# Worked variants: a minibinder against a DUF6841 domain-containing protein

The target is a DUF6841 domain-containing protein from Mesorhizobium; DUF marks a domain of unknown function. The binder is a 69-residue minibinder with three helices and a loop tail. Every structure and binding effect here is calculated, not measured.

Target sequence: MVARADVRKFFKAYEKVYNDAIADTVDPNDVADMYSAGFVSVTPAAVMVGENGQQLKAIMKKGFEAYRALGSKRMTCKDVSVTPIDQDHCVAEVSWSGDYERKDGSPVTIDFAINYLVEKRDGKLKVFGWISGDEQAEFRKHGLL

Starting binder sequence: SLEELIAEAEDHKPGLPGYEEAAELVEEALEEAEEDGAPEAEVARLRQLLKDFRAIARWLRVNPIPTFH

Predicted complex (target, then binder):
Amino acid sequence: MVARADVRKFFKAYEKVYNDAIADTVDPNDVADMYSAGFVSVTPAAVMVGENGQQLKAIMKKGFEAYRALGSKRMTCKDVSVTPIDQDHCVAEVSWSGDYERKDGSPVTIDFAINYLVEKRDGKLKVFGWISGDEQAEFRKHGLL
Amino acid sequence: SLEELIAEAEDHKPGLPGYEEAAELVEEALEEAEEDGAPEAEVARLRQLLKDFRAIARWLRVNPIPTFH
Repeated sequence: MVARADVRKFFKAYEKVYNDAIADTVDPNDVADMYSAGFVSVTPAAVMVGENGQQLKAIMKKGFEAYRALGSKRMTCKDVSVTPIDQDHCVAEVSWSGDYERKDGSPVTIDFAINYLVEKRDGKLKVFGWISGDEQAEFRKHGLL
Repeated sequence: SLEELIAEAEDHKPGLPGYEEAAELVEEALEEAEEDGAPEAEVARLRQLLKDFRAIARWLRVNPIPTFH
């Protein structure tokens, strides 16, 4: 059974990986280690399927560059709500609080939640999918785009 | 060579046009390798590279900022 405490620890590590990445001090292997061999991203715009290799490396590099340019300063994992599926799978609803700085220097905090598909494979937790809202619309609403 | 194609793709400027152009170059290289009877391992690597570049290009076309959150 995937334990709630282990999932919470995993998303605290996930938070650290994000914050290291926007500070441009992350080991790319630490990013790759958070994800399964294959994954799905679901947004209002599309369902995107990717593989943990050259695809993930390129997508994450571009993503963190974009978040830095947007003004991302800190991401905080506020809460993790776990819904078990079976012994090796769960859904984790993670409540994030993102701190950003607009181009004029004014700060803004955006609270949002993302549902992650989490597997336990070879004794390790990995994300193999996520469902998120329209992030670009949120960024525009708050004057970041 | 495969190494040259990878290096060229990685040297492309950030964004969609670089990966679309790189995918076209890989597709041409794959067709040539198949016609020339290149080793199966080389053909497989070119197929994976083409798949990768197309996926990255599609990803950037739809989500300029990937949803990591």

The target site joins helices to strands. One helix offers Gln54 and Gln55 near the acidic Glu51, then runs through Ala58, Ile59 and Met60 to a positively charged pair, Lys61 and Lys62. Nearby lie aromatic and greasy residues, including Tyr14, Tyr18, Phe64, Tyr67, Phe112 and Ile114. Polar Thr43 and Ser132 and acidic Glu135 complete the picture.

Each variant is compared with the incumbent, the best design so far. The starting binder is the first incumbent.

## Lys51Arg, Ala55Asp and His69Arg

Should I prioritize Lys51Arg and Ala55Asp on helix 3, with His69Arg in the tail, when choosing which binders to make?

Prediction: No, deprioritize them; binding falls far, and the incumbent stays. In the incumbent, binder Lys51 forms a salt bridge with target Glu51, Ala55 rests on Gln55, and His69 sits among Tyr18, Met75, Trp96, Phe112 and Ile114. The variant yields no reliable pose. Arginine's bulk and charge may suit that largely greasy pocket poorly, but the three swaps cannot be separated.

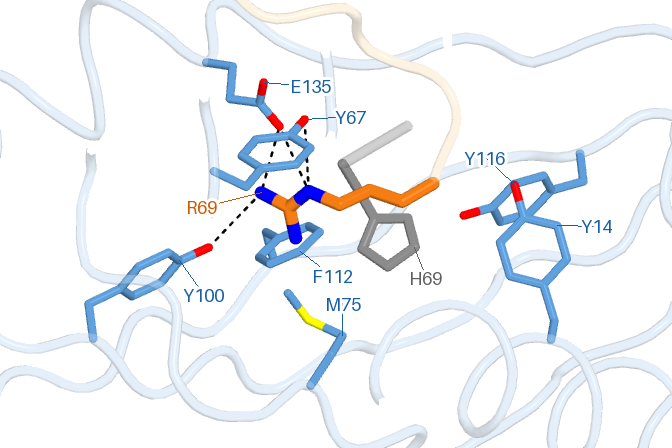
His69Arg with target Tyr14, Tyr67, Phe112 and Glu135; the old side chain is gray, the new one orange and the target's residues blue. These views use one predicted model apiece and draw its polar contacts as dashes; the text follows the consensus of the predictions, so the two can differ.

## Asp52Ile

Hey, Asp52Ile on helix 3: good idea or bad idea for binding?

Prediction: Bad idea; binding drops a long way, and the incumbent stays. Binder Asp52 hydrogen-bonds to target Gln55 and lies against it, despite sitting near the like-charged Glu51. With isoleucine, no dependable pose emerges. The likely reason is that a greasy side chain cannot replace that hydrogen bond.

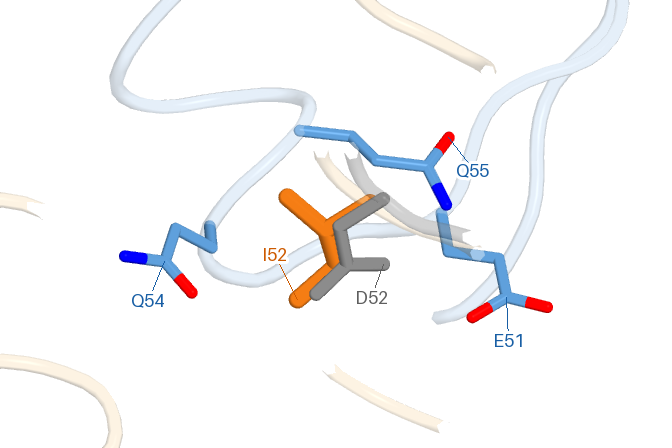
Asp52Ile laid onto the earlier design's pose, with target Glu51, Gln54 and Gln55.

## Ile56Met, Thr67Ile and Phe68Tyr

If the binder carried Ile56Met on helix 3 plus Thr67Ile and Phe68Tyr in the tail, would its binding to the target get stronger?

Prediction: No, it would weaken greatly, so the incumbent stays. Binder Ile56 contacts target Gln55 and Ala58. Thr67 touches Trp130 and Glu135, with a backbone hydrogen bond to Trp130, while Phe68 nestles among Tyr14, Tyr18, Tyr35, Met60 and Phe64. The variant's pose is too uncertain to read. Tyrosine's added hydroxyl may fit poorly in the greasy surroundings, though any of the swaps could be to blame.

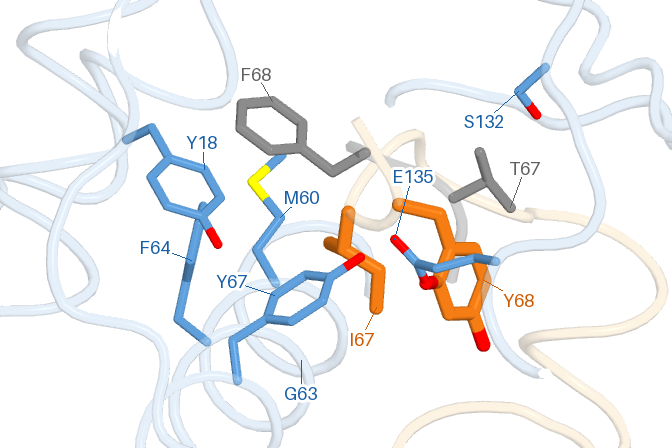
Phe68Tyr and Thr67Ile with target Tyr18, Met60, Phe64 and Glu135.

## Phe53Ile

Should I prioritize Phe53Ile on helix 3 when choosing which binders to make?

Prediction: No, deprioritize it; binding falls, and the incumbent stays. Binder Phe53 only grazes target Gln54, and the isoleucine variant has no trustworthy pose. This swap acts alone, so the loss belongs to it, but so slight a contact does not explain why.

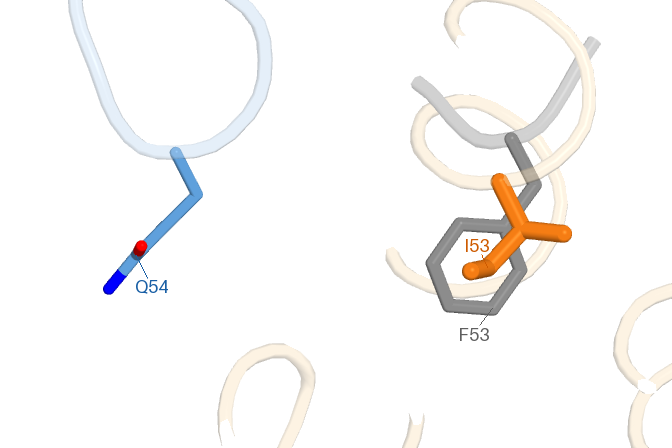
Phe53Ile with target Gln54.

## Lys51Ile, Phe53His and His69Lys

Hey, Lys51Ile and Phe53His on helix 3, with His69Lys in the tail: good idea or bad idea for binding?

Prediction: Bad idea; binding drops, and the incumbent stays. Ile51 loses the salt bridge to target Glu51, and His53 makes no lasting contact. Lys69 gains a salt bridge with Glu135 and backbone hydrogen bonds to Tyr14 and Tyr35, but keeps only Phe112 and Ile114 from the old pocket. Nearby, Trp59 and Thr67 lose contacts with Trp130, and Ile65 leaves Tyr67. Losing the charge pair at position 51 may contribute; the shares are unknown.

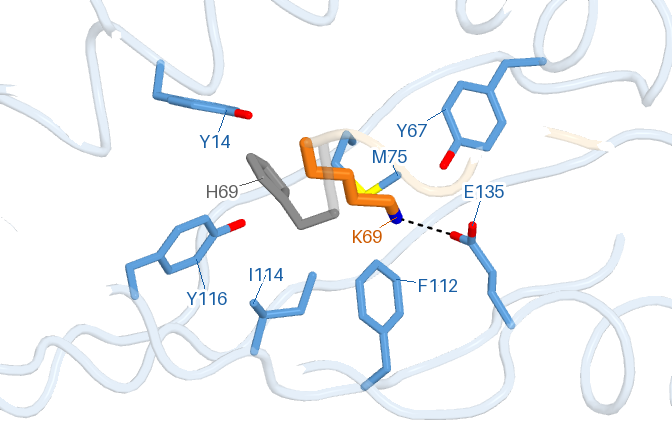
His69Lys, the old binder laid onto the new pose, with target Tyr14, Phe112, Ile114 and Glu135.

## Arg58Met, Pro66His and His69Met

If the binder carried Arg58Met on helix 3 plus Pro66His and His69Met in the tail, would its binding to the target get stronger?

Prediction: No, it would weaken greatly instead, and the incumbent stays. Binder Arg58 hydrogen-bonds to the backbone of target Val47 and lies on Met48. Pro66 meets Ile59 and Gly63, and its backbone bonds to Tyr67. No pose for the variant can be trusted. Methionine cannot supply arginine's hydrogen bond, a plausible part of the loss, but the trio hides each swap's share.

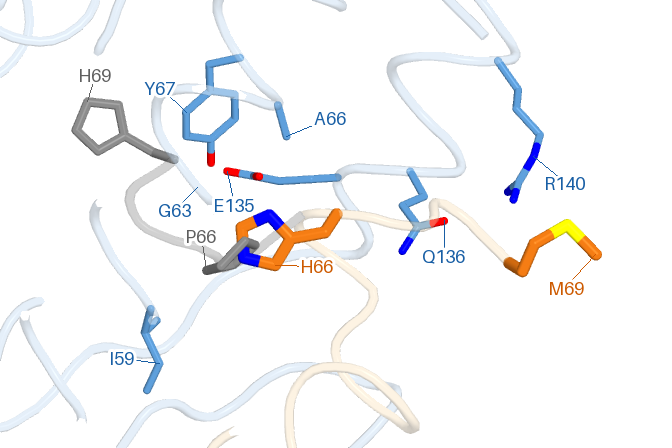
His69Met and Pro66His laid onto the earlier design's pose, with target Ile59, Gly63, Tyr67 and Glu135.

## Asp52Ser, Pro66Ile and Phe68Tyr

Should I prioritize Asp52Ser on helix 3, with Pro66Ile and Phe68Tyr in the tail, when choosing which binders to make?

Prediction: No, deprioritize them; binding falls sharply, and the incumbent stays. The swaps replace binder Asp52, which hydrogen-bonds to target Gln55, Pro66, which sits by Ile59 and Gly63, and Phe68, which fills a greasy, aromatic pocket. The modelled pose is unreliable. Serine is shorter and uncharged, so it may reach Gln55 less well, but the result cannot be pinned on one position.

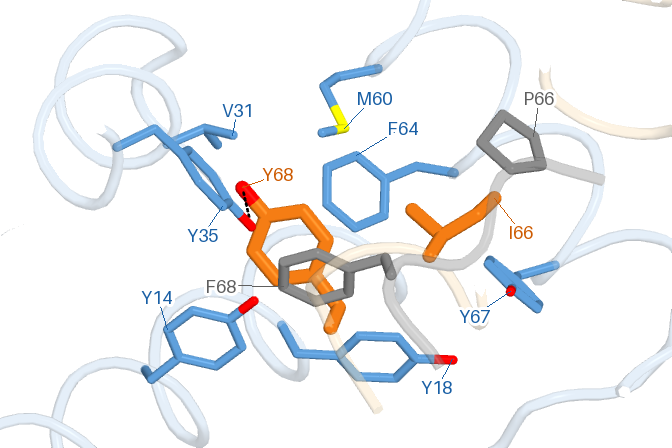
Phe68Tyr and Pro66Ile with target Tyr14, Tyr18, Met60, Phe64 and Tyr67.

## Pro64Gln

Hey, Pro64Gln, where the tail begins: good idea or bad idea for binding?

Prediction: Good idea; affinity rises, and this variant becomes the incumbent. Binder Pro64 lies on target Gln136, whereas Gln64 touches and hydrogen-bonds to Thr43. Asp52 also gains contact with Gln54, while Arg58 leaves Met48 and Trp59 leaves Trp130. The swap stands alone, so it earns the credit; a polar side chain beside polar Thr43 is the probable reason.

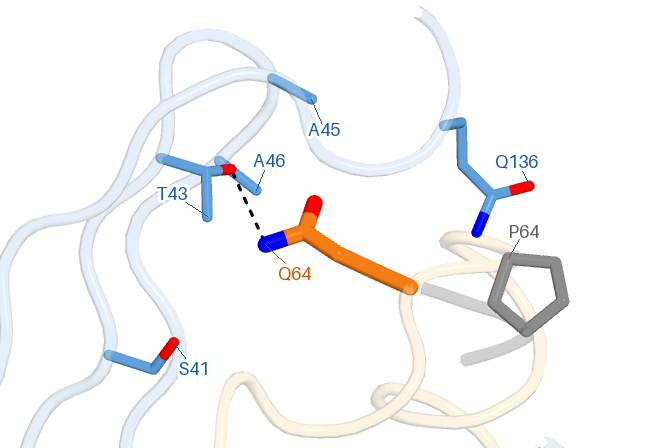
Pro64Gln with target Ser41, Thr43, Ala46 and Gln136.

## Gln48Glu, Asn63Met and Ile65Leu

If the binder carried Gln48Glu on helix 3 plus Asn63Met and Ile65Leu in the loop after it, would its binding to the target get stronger?

Prediction: No, it would weaken instead, and the incumbent stays. Glu48 loses Gln48's faint touch on target Glu51, and Met63, like Asn63, merely brushes Gln136. Leu65 keeps Ala66 but gives up Gly63 and Tyr67. Placing an acid near acidic Glu51 may hurt, though the swaps are not tested apart.

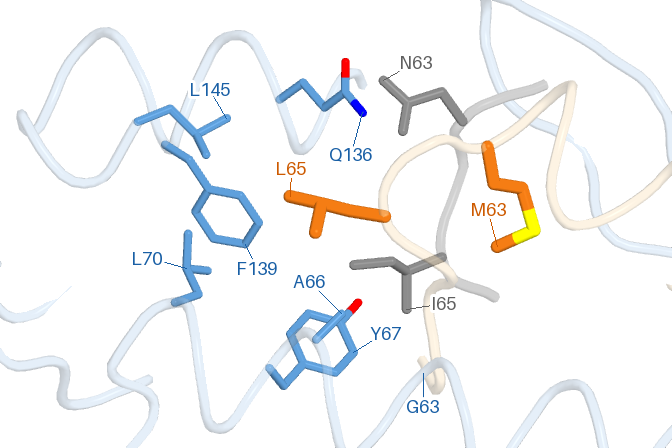
Ile65Leu and Asn63Met with target Gly63, Ala66, Tyr67 and Gln136.

## Glu10Met, Asp52Ile and Pro66Ile

Should I prioritize Glu10Met on helix 1, Asp52Ile on helix 3 and Pro66Ile in the tail when choosing which binders to make?

Prediction: No, deprioritize them; binding falls far, and the incumbent stays. Binder Glu10 lies on target Gln54 and bonds to it through its backbone; Asp52 meets Gln54 and Gln55; Pro66 touches Ile59 and bonds to Tyr67 through its backbone. The variant has no convincing pose. Losing Asp52's hydrogen bond is a likely factor, as Asp52Ile is also harmful alone in the earlier background.

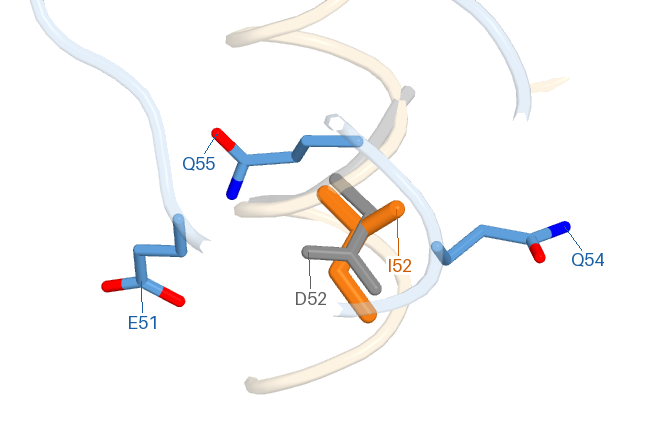
Asp52Ile laid onto the earlier design's pose, with target Glu51, Gln54 and Gln55.

## Ala9Leu, Asp52Gly and Ile65Val

Hey, Ala9Leu on helix 1, Asp52Gly on helix 3 and Ile65Val in the tail: good idea or bad idea for binding?

Prediction: Bad idea; binding drops heavily, and the incumbent stays. Binder Ala9 just grazes target Gln54, Asp52 hydrogen-bonds to Gln55, and Ile65 lies on Gly63, Ala66 and Tyr67. The new pose is not dependable. Glycine has no side chain to bond with Gln55, a reasonable suspect among three.

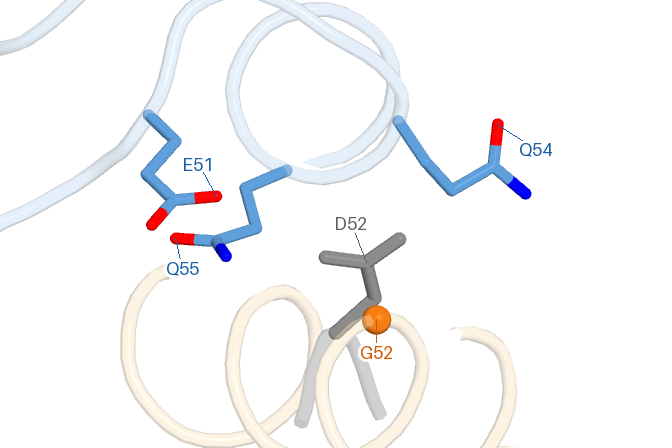
Asp52Gly laid onto the earlier design's pose, with target Glu51, Gln54 and Gln55.

## Thr67Ile

If the binder carried Thr67Ile in its tail, would its binding to the target get stronger?

Prediction: No, it would weaken instead, and the incumbent stays. Thr67's backbone hydrogen bond to target Trp130 disappears. Ile67 bonds through its backbone to Tyr14 and lies on Met60 and Phe64, while Arg58 regains Met48. Even with these new contacts, this lone swap costs binding, perhaps because a greasy side chain replaces a polar one.

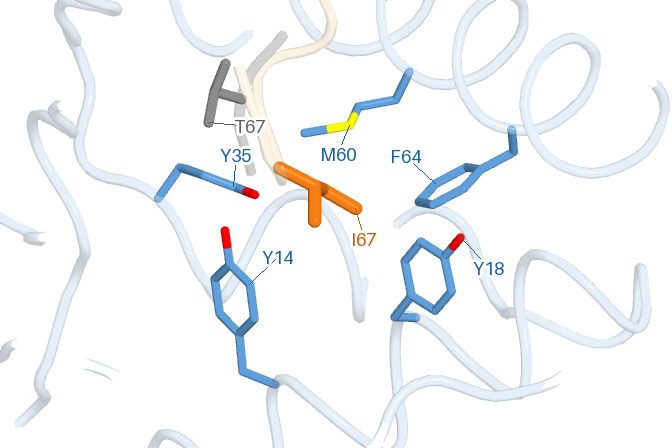
Thr67Ile, the old binder laid onto the new pose, with target Tyr14, Tyr18, Met60 and Phe64.

## His12Gly, Thr67Asn and Phe68Ile

Should I prioritize His12Gly, in the loop after helix 1, with Thr67Asn and Phe68Ile in the tail, when choosing which binders to make?

Prediction: Yes, prioritize them; binding rises, and the variant becomes the incumbent. Gly12 leaves target Lys57, Ala58 and Lys61 but keeps its backbone bond to Lys62. Asn67 touches Thr43 and hydrogen-bonds to Trp130, Ser132 and Glu135. Ile68 leaves Tyr14 and Tyr18, keeps Met60 and Phe64, and adds Ile59, Gly63 and Tyr67. Glu10 and Lys13 gain backbone bonds to Lys57 and Lys62, and Arg58 touches Met48. Asparagine's polar side chain plausibly helps, but credit remains shared.

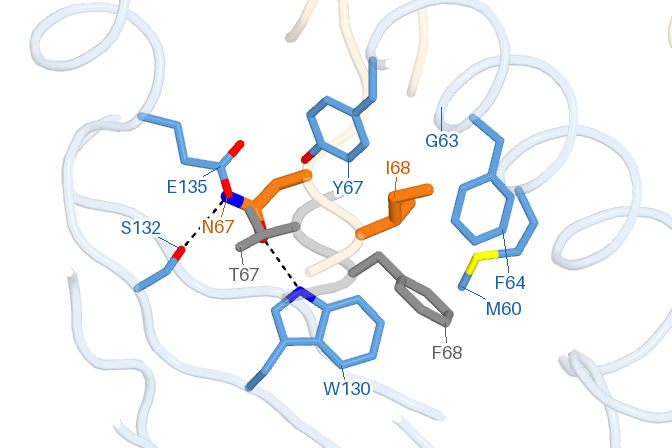
Phe68Ile and Thr67Asn with target Met60, Phe64, Trp130, Ser132 and Glu135.

## Asp11Ala, Glu35Arg and Asn67Arg

Hey, Asp11Ala on helix 1, Glu35Arg on helix 2 and Asn67Arg in the tail: good idea or bad idea for binding?

Prediction: Bad idea; binding drops, and the incumbent stays. Arg67 gains a salt bridge with target Glu135 and a backbone bond to Tyr14, but loses Thr43 and the bond to Trp130. Ala11 still brushes Lys61, and position 35 touches nothing steadily. Gln48 and Gln64 gain hydrogen bonds to Glu51 and Thr43; Glu10 loses Gln54, and Gly12 its bond to Lys62. Arginine may simply be too large where asparagine fits, though the swaps arrive together.

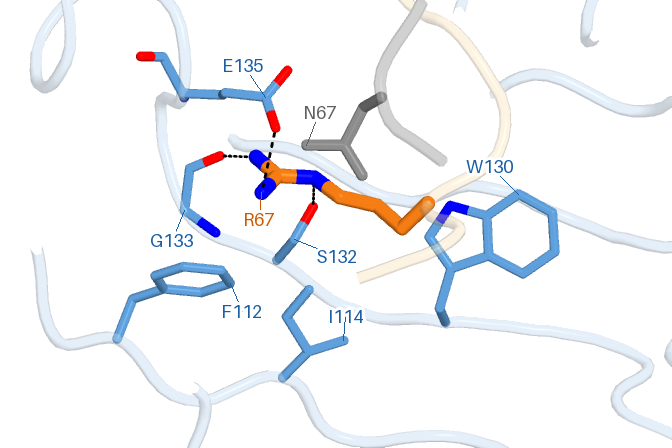
Asn67Arg, the old binder laid onto the new pose, with target Phe112, Trp130, Ser132 and Glu135.

## Pro17Glu, Ala22Val and Gln48Arg

If the binder carried Pro17Glu and Ala22Val on helix 2 plus Gln48Arg on helix 3, would its binding to the target get stronger?

Prediction: Yes, it would get stronger, and this variant becomes the incumbent. None of the three new residues holds a steady target contact. Elsewhere, Ile65 moves from target Ala66 and Tyr67 to Gln136, while Pro66 trades Lys62 for Ala66 and a backbone bond to Tyr67. These contacts do not explain the gain or show which swap brings it.

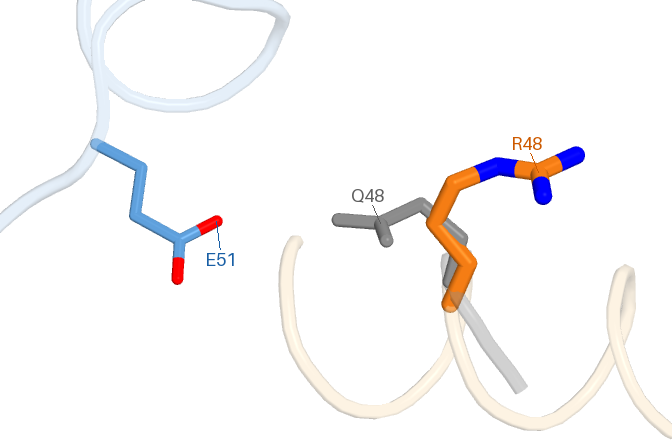
Gln48Arg with target Glu51.

## Leu60Val, Gln64Ile and Ile68Glu

Should I prioritize Leu60Val on helix 3, with Gln64Ile and Ile68Glu in the tail, when choosing which binders to make?

Prediction: No, deprioritize them; binding falls far, and the incumbent stays. Binder Leu60 lies on target Lys62, Gln64 barely reaches Gln136, and Ile68 sits among Met60, Gly63, Phe64 and Tyr67. The variant offers no believable pose. A charged glutamate probably suits Ile68's greasy surroundings badly, but the other swaps may also matter.

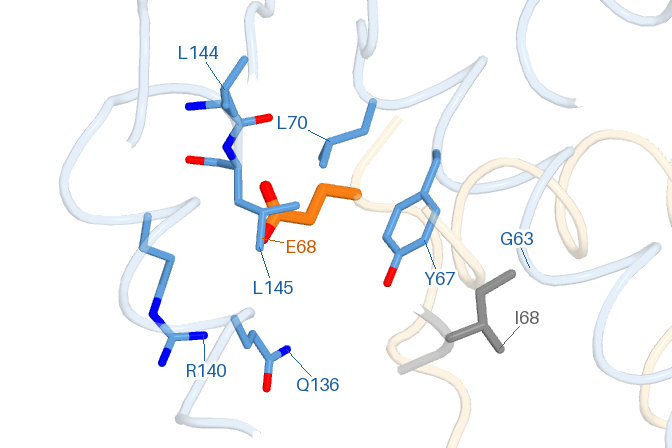
Ile68Glu laid onto the earlier design's pose, with target Gly63, Tyr67, Gln136 and Leu145.

## The overall best

The best design is the variant that adds Pro17Glu, Ala22Val and Gln48Arg to the earlier gains at positions 12, 64, 67 and 68. Its predicted binding is far stronger than the starting binder's, and its modelled interface is confident.

Final binder sequence: SLEELIAEAEDGKPGLEGYEEVAELVEEALEEAEEDGAPEAEVARLRRLLKDFRAIARWLRVNQIPNIH

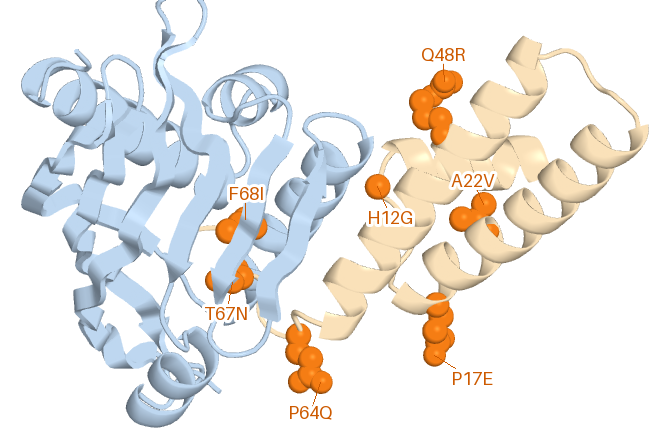
The whole final complex, with the target pale blue, the binder pale orange and the side chains that differ from the start shown as orange spheres.

## What this target wants from a binder

The predictions favor a helix 3 that keeps Asp52 to hydrogen-bond with target Gln55. Every replacement tried there accompanies a large loss, and isoleucine does so alone. They also favor Lys51, whose positive charge pairs with Glu51, though its swaps always come with others. Phe53 is worth keeping too, for reasons the contacts leave open.

In the tail, position 64 favors glutamine over proline, although the final model shows no steady contact from it. Position 67 favors a compact polar residue: isoleucine alone weakens binding, while asparagine appears in a winning group and arginine in a losing one. Position 68 seems to want a greasy side chain, with isoleucine faring well and tyrosine and glutamate appearing only in losing groups. Pro66 and His69 are best left alone; in the final model His69 reaches Tyr18, Phe112, Ile114 and Glu135. Arginine, lysine and methionine at 69 all sit in losing groups, so that evidence is suggestive rather than isolated.

Avoid giving up a polar partner for grease, and avoid assuming that a new salt bridge pays for itself: both groups that gain one with Glu135 are predicted to bind less well.